A binder for this site on a BrnT family toxin must cover exposed aromatic and aliphatic side chains while accommodating the acidic and basic groups between them. Burying the former is generally favorable, whereas burying a charge without a partner is costly.

Target sequence: MAESVFFDEYAVQFYDEEHSSEEDRFIMLGMSNLSRMLIVCHCERAEGQLIRIISARKATKKESRFYPYGAL

Starting nanobody (VHH): QVQLQESGGGLVQAGGSLRLSCAASGRISSIRSMGWYRQAPGKERELVATILSNGITKYADSVRGRFTIARDNAKNTVYLQMNSLNPEDTAVYYCNALSLYFDEEDAVEYWGQGTQVTVSS

Backbone model:
């Protein structure tokens, strides 16, 4: 499940300034509870207390290199 | 687009030090990682070090403890401090960047032209 990536302690989150306006938009790369590397795009409000997932997809091999462990 | 320009390569004696620089320009707000790869003659290009925009670093085992990667966000420049160089570090060093935008299908990879590092014994 895409939501499980938010519990991955090694997930990496990038702030997407160009697409942020009234909501802060983030790109997260992390491992799901099904051991799949995902890219999850989400918006946040209220200092991260309100999170809305916009999209989720499998990370490409290139993108897996963002992950701190196992990706070279 | 993103452009990468390396500098700082050259000839150095074994045991010496060099500092490589890579300046990024263009659409730099999309860059999520920068780093260095190297390619010795007859070998495949290999990772040396990377640094993510959040500051997390990763190093190849062969350079751990000798090389340090750092980023100057104000200058959009990454540096590779290379200490205790040995002849096996001789290679062309390439700057690399990965960019990724919100809700896009894949990251985009950028490479510099390379800078030669030669370590003589």
């Amino acid at each position: 499940m895409a939501e499980s990536v938010f519990f991955d302690e090694y997930a990496v989150q990038f702030y997407d300034e160009e697409h942020s306006s009234e909501e802060d938009r983030f790109i997260m790369l992390g491992m799901s509870n099904l051991s799949r590397m995902l890219i999850v795009c989400h918006c946040e409000r209220a200092e991260g207390q309100l999170i809305r997932i916009i999209s989720a997809r499998k990370a490409t091999k290139k993108e897996s290199r963002f992950y701190p462990y196992g990706a070279l | 687009q993103v452009q990468l320009q390396e500098s700082g390569g050259g000839l150095v004696q074994a045991g010496g030090s060099l500092r490589l620089s890579c300046a990024a320009s263009g659409r730099i707000s999309s860059i999520r990682s920068m780093g260095w790869y190297r390619q010795a003659p007859g070998k495949e290009r290999e990772l040396v070090a990377t640094i993510l925009s959040n500051g997390i670093t990763k190093y190849a085992d062969s350079v751990r403890g000798r090389f340090t990667i750092a980023r100057d966000n104000a200058k959009n420049t990454v540096y590779l401090q290379m200490n205790s160089l040995n002849p096996e570090d001789t290679a062309v060093y390439y700057c690399n960047a990965l960019s990724l935008y919100f809700d896009e299908e894949d990251a985009v990879e950028y490479w510099g032209q390379g800078t030669q590092v030669t370590v003589s014994s």

All structures and outcomes here are model predictions, untested by experiment. Numbering runs sequentially along each chain rather than following an antibody scheme. Mutated positions belong to the binder, and the toxin's residues are marked "target". Each mutant is compared with the parent, the best design up to that point.

## Mutant 1: R27N and A107L

R27 in CDR1 forms a salt bridge with target E18, and A107 in CDR3 rests against target E63, hydrogen-bonding to target K62 and E63 through backbone. Computed binding goes down sharply. The complex cannot be modelled reliably, so lost charge pairing and crowding by leucine remain only possible explanations.

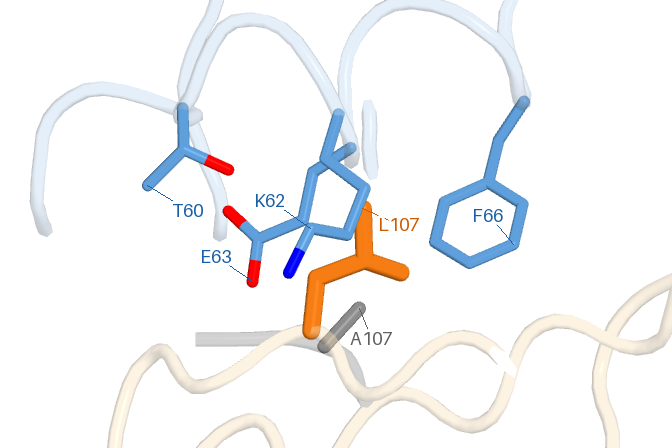
A107L laid onto the parent's pose near target T60, K62, E63 and F66, with the old side chain gray, the new one orange and target residues blue. In every panel, a dashed line is a polar contact in that particular model; the discussion ignores those that don't recur across predictions.

## Mutant 2: S33A and Y101N

S33 in CDR1 lies against target F66, and Y101 in CDR3 against target H19. Computed binding goes up, and both mutations enter the parent. The new residues keep the same partners. Alanine may suit an aromatic neighbor better than serine's hydroxyl does, but the pair does not separate the contributions.

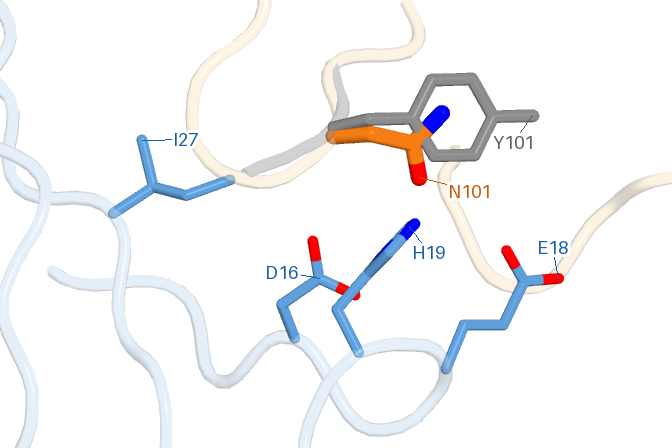
Y101N beside target D16, E18, H19 and I27.

## Mutant 3: N96D

N96 in CDR3 hydrogen-bonds to target R65. With this mutation alone, computed binding goes up, and D96 is carried forward. The hydrogen bond becomes a salt bridge, while binder K58 gains a hydrogen bond to the backbone of target G70. Aspartate probably helps by complementing arginine's charge with almost no change in size.

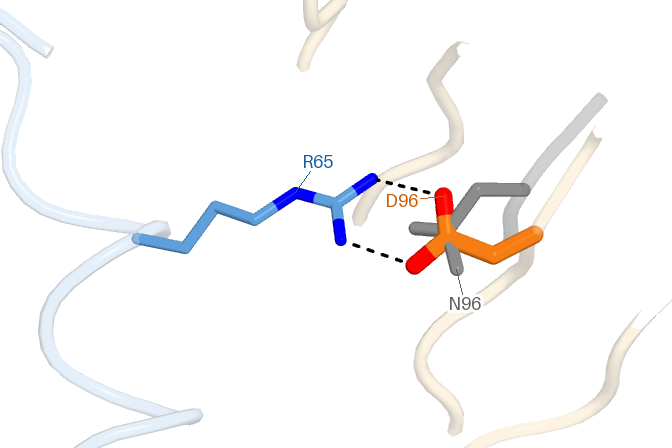
N96D with target R65.

## Mutant 4: S53F and K58L

In CDR2, S53 grazes target F14, while K58 hydrogen-bonds to the backbone of target Y67 and G70 and lies along target P68 and L72. The pair sends computed binding far down. F53 adds no real packing, and L58 only brushes target A71. Leucine cannot donate side-chain hydrogen bonds, a plausible cause, although F53 may contribute.

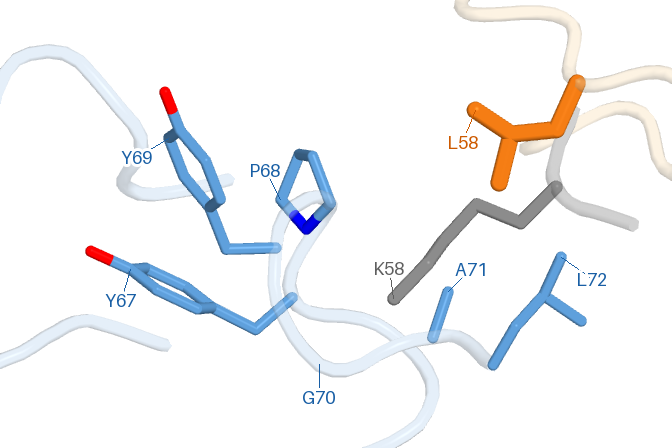
K58L along the target loop from Y67 to L72.

## Mutant 5: A33Y and E109D

A33 contacts target F66, and E109 in CDR3 pairs with target R65. Computed binding falls steeply. Y33 reaches target R65 and F66, and D109 keeps the salt bridge, but binder L47 and T50 lose their contacts with that arginine. The bulky ring may disturb the arrangement around it.

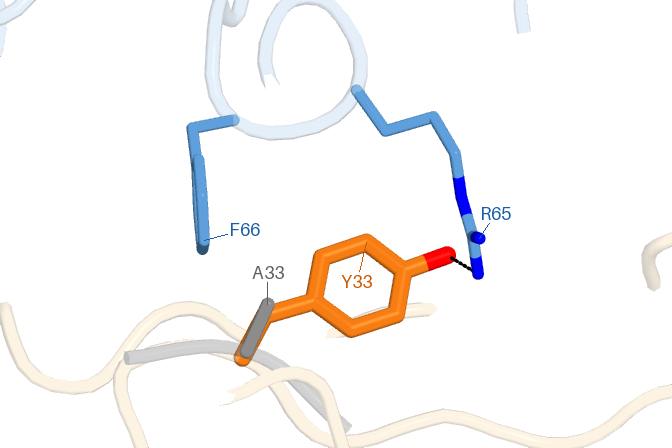
A33Y beside target R65 and F66.

## Mutant 6: D96H

D96 makes the salt bridge to target R65. Replacing it brings a large drop in computed binding. H96 scarcely reaches the arginine, and binder L47 and T50 also lose contact with it. Histidine is larger and usually neutral, so this result and N96D together suggest a preference for a compact acid.

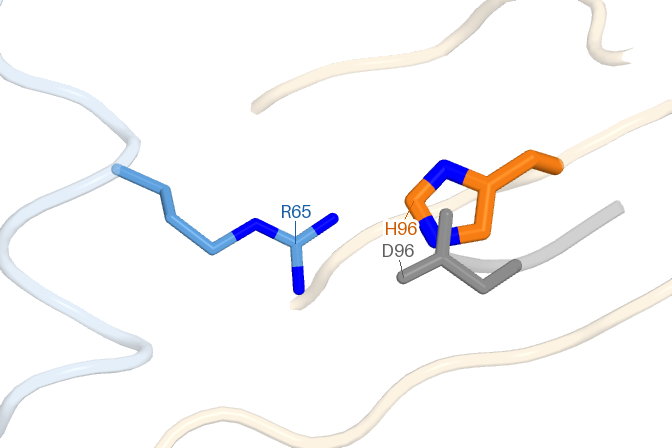
D96H with target R65.

## Mutant 7: M34Y and T50W

M34 in CDR1 is at the edge of target R65, to which T50 in CDR2 hydrogen-bonds. Computed binding goes down by a wide margin. Y34 makes no consistent target contact, and W50 lies against target P68 instead of bonding to R65. The lost bond or the bulk of either ring could be responsible.

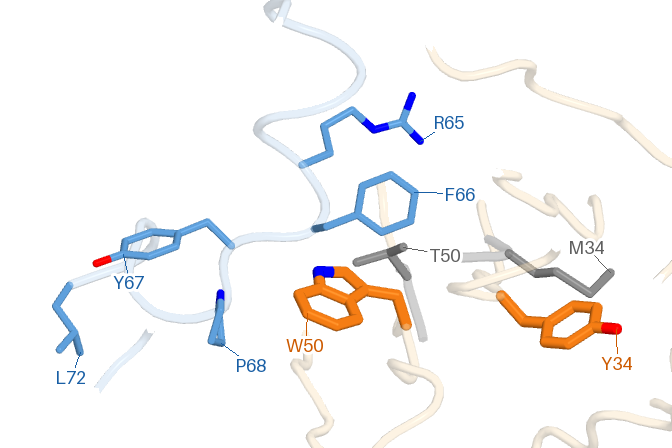
T50W and M34Y near target R65, F66, P68 and L72.

## Mutant 8: A33S and E109D

A33 sits against target F66, and E109 forms a salt bridge with target R65. Computed binding goes down. S33 and D109 preserve these interactions, and D109 also touches target K62, yet binder L47 and T50 let go of target R65. The local contacts do not reveal which mutation is responsible.

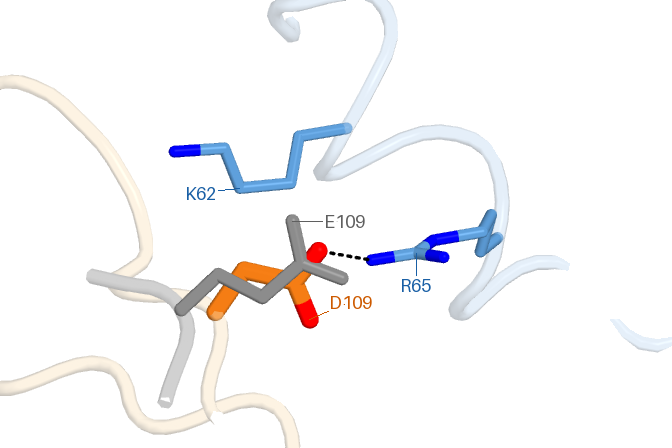
E109D with target K62 and R65.

## Mutant 9: L52I and I56P

In CDR2, L52 contacts target V12 and F66, and I56 contacts target P68. Computed binding rises, and both mutations join the parent. I52 gives up target V12 but spans F14, F66, Y67 and P68, while P56 stays against target P68. Binder R32 loses its salt bridge to target D16. Broader nonpolar packing or a loop stiffened by proline could explain the gain.

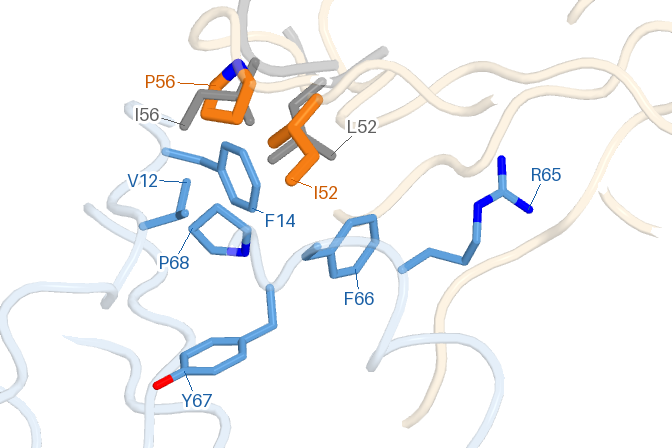
L52I and I56P near target V12, F14, F66, Y67 and P68.

## Mutant 10: R32K and Y59F

R32 in CDR1 lies across target F14 and F66 and hydrogen-bonds to the backbone of target Y15, while Y59 in CDR2 just reaches target L72. Computed binding ends far below the parent's. K32 retains the aromatic contacts without the hydrogen bond, and F59 remains peripheral. Lysine may lack the reach and geometry of arginine's guanidinium, though its effect is not isolated.

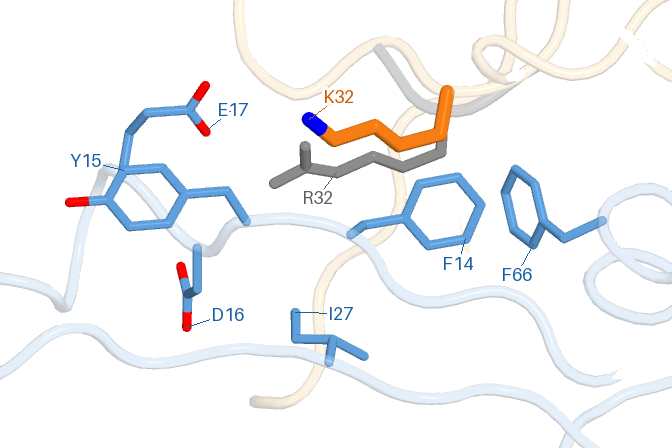
R32K near target F14, Y15, D16 and F66.

## Mutant 11: Y59M and N101S

Y59 skims target L72, and N101 rests on target H19. Computed binding is essentially unchanged, and the parent is kept. M59 stays marginal, and S101 only brushes target D16, H19 and I27. Neither side chain appears to carry much of the interface.

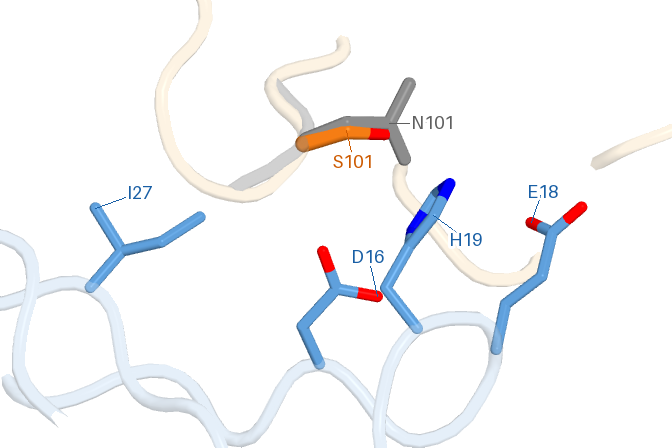
N101S beside target D16, E18, H19 and I27.

## Mutant 12: L98F

L98 in CDR3 nestles against target K62, R65 and F66. This single mutation takes computed binding sharply down. The binder shifts on the target, F98 touches only target K62 and F66, and binder L47 and T50 lose target R65. The rigid ring probably fits this stretch of helix less well than leucine does.

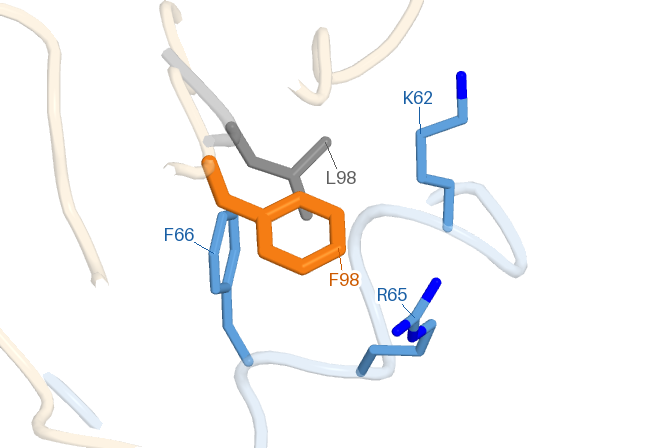
L98F against target K62, R65 and F66.

## Mutant 13: R32K and S53R

R32 contacts target F14 and F66 and the backbone of target Y15, while S53 has only a glancing contact with target F14. Computed binding goes down heavily. K32 again lacks the backbone hydrogen bond, and R53 finds no new partner. The repeated loss casts suspicion on lysine without excluding an effect of R53.

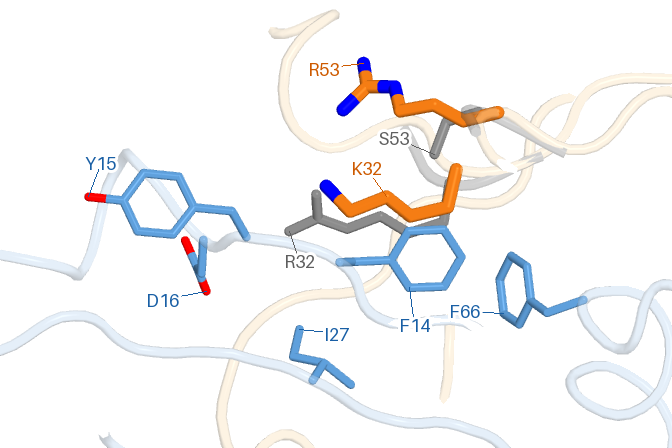
R32K and S53R near target F14, Y15 and F66.

## Mutant 14: R32K and A107W

R32 bridges target F14, Y15 and F66. A107 fits against target K62, E63 and F66, with backbone hydrogen bonds to the first two. The decline in computed binding is large, and no dependable pose emerges. As with A107L, a larger residue may keep CDR3 from approaching the helix, but both were tried alongside another mutation.

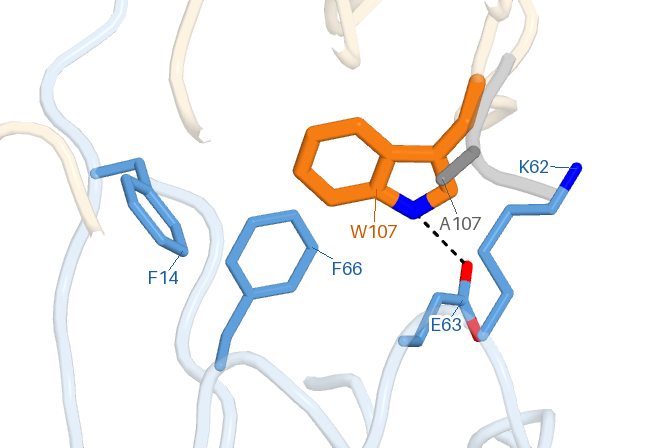
A107W near target F14, K62, E63 and F66.

## Mutant 15: R32H and F102I

R32 touches target F14 and F66 and bonds to target Y15. F102 in CDR3 sits among target D16, R25, F26, C41, H42 and I54, with a backbone hydrogen bond to D16. Computed binding drops far. H32 keeps only the aromatic contacts, and I102 touches just target H19 and C41. Isoleucine probably underfills the pocket, although the lost bond at position 32 may also matter.

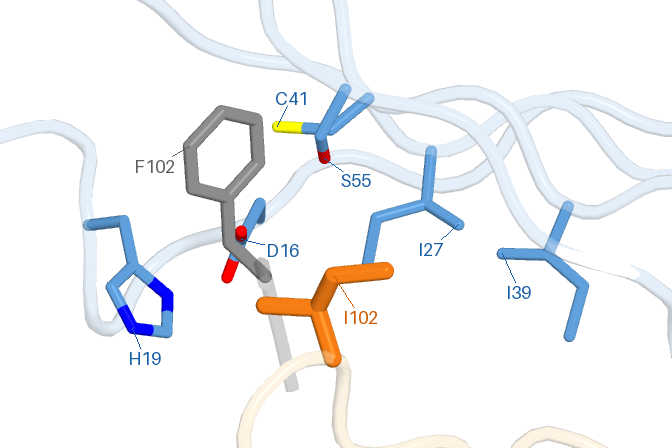
F102I, with the parent laid onto the new pose, near target D16, H19, I27, I39, C41 and S55.

## Mutant 16: L98F and E105V

L98 contacts target K62, R65 and F66, and E105 in CDR3 makes a backbone hydrogen bond to target R57. Computed binding is again far down. Both new residues keep these contacts, but binder R32 trades its bond to target Y15 for a salt bridge with D16, and binder I52 loses target Y67. L98F alone already causes a large loss, perhaps by displacing neighboring loops, so the effect of E105V is unclear.

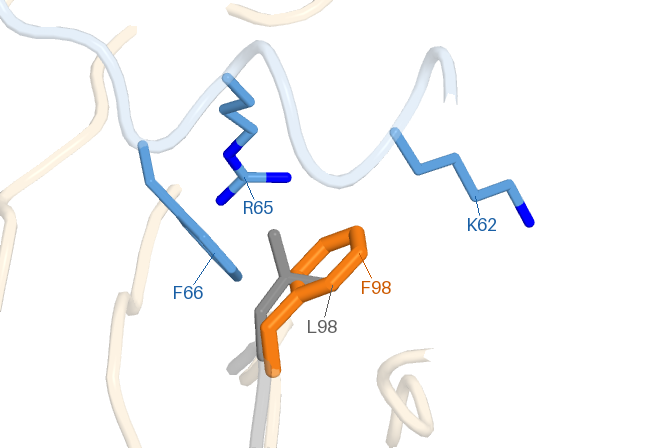
L98F beside target K62, R65 and F66.

## Mutant 17: A33S

A33 lies against target F66. Restoring the original serine sends computed binding steeply down. S33 still touches target F66, but binder L47 and T50 lose target R65, as in the other replacements of A33. This position appears to need a small nonpolar group. The contacts do not explain why the loss is milder when E109D accompanies it.

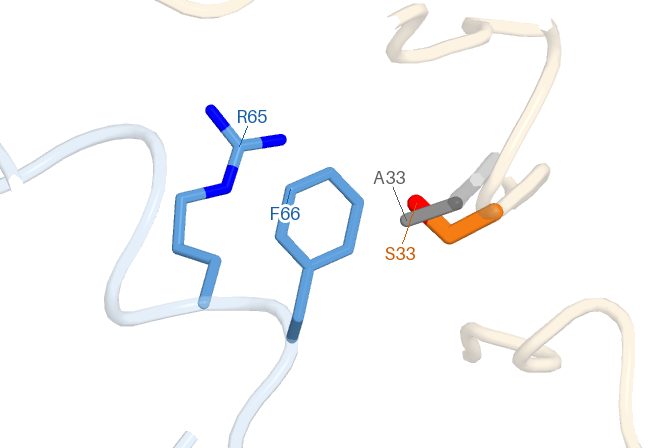
A33S beside target R65 and F66.

## What the predictions favor

The best design is mutant 9, which carries S33A, L52I, I56P, N96D and Y101N. Its interface is confidently modelled, and its computed binding is far above that of the start.

Final sequence: QVQLQESGGGLVQAGGSLRLSCAASGRISSIRAMGWYRQAPGKERELVATIISNGPTKYADSVRGRFTIARDNAKNTVYLQMNSLNPEDTAVYYCDALSLNFDEEDAVEYWGQGTQVTVSS

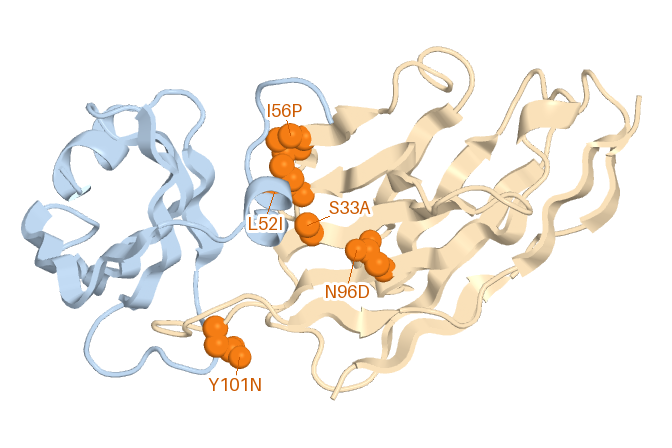
The final complex, with the target pale blue, the binder pale orange and side chains that differ from the start as orange spheres.

The predictions favor a close fit around target R65 and F66. The arginine takes a compact acid at binder position 96, supported by hydrogen bonds from Y37 and T50 and packing from L47. The neighboring surface suits alanine at 33 and leucine at 98. Single mutations support the choices at 33, 96 and 98, while I52 and P56 are favored as a pair against target F14 and F66 to P68.

Evidence from paired mutations suggests keeping binder R32 and K58 as donors to the target backbone, an aromatic ring at 102 to fill the pocket by target C41 and I54, and a small residue at 107. CDR3 residues 103 to 107 also hydrogen-bond along target S55, R57, T60, K62 and E63, largely through backbone. Binder positions 59 and 101 appear more tolerant.

The changes to avoid are added bulk or a hydroxyl beside target F66, removal of the acid facing target R65, and replacements that give up hydrogen bonds to the target backbone. Preserving charge or hydrophobic character is not enough to preserve predicted binding when the shape changes.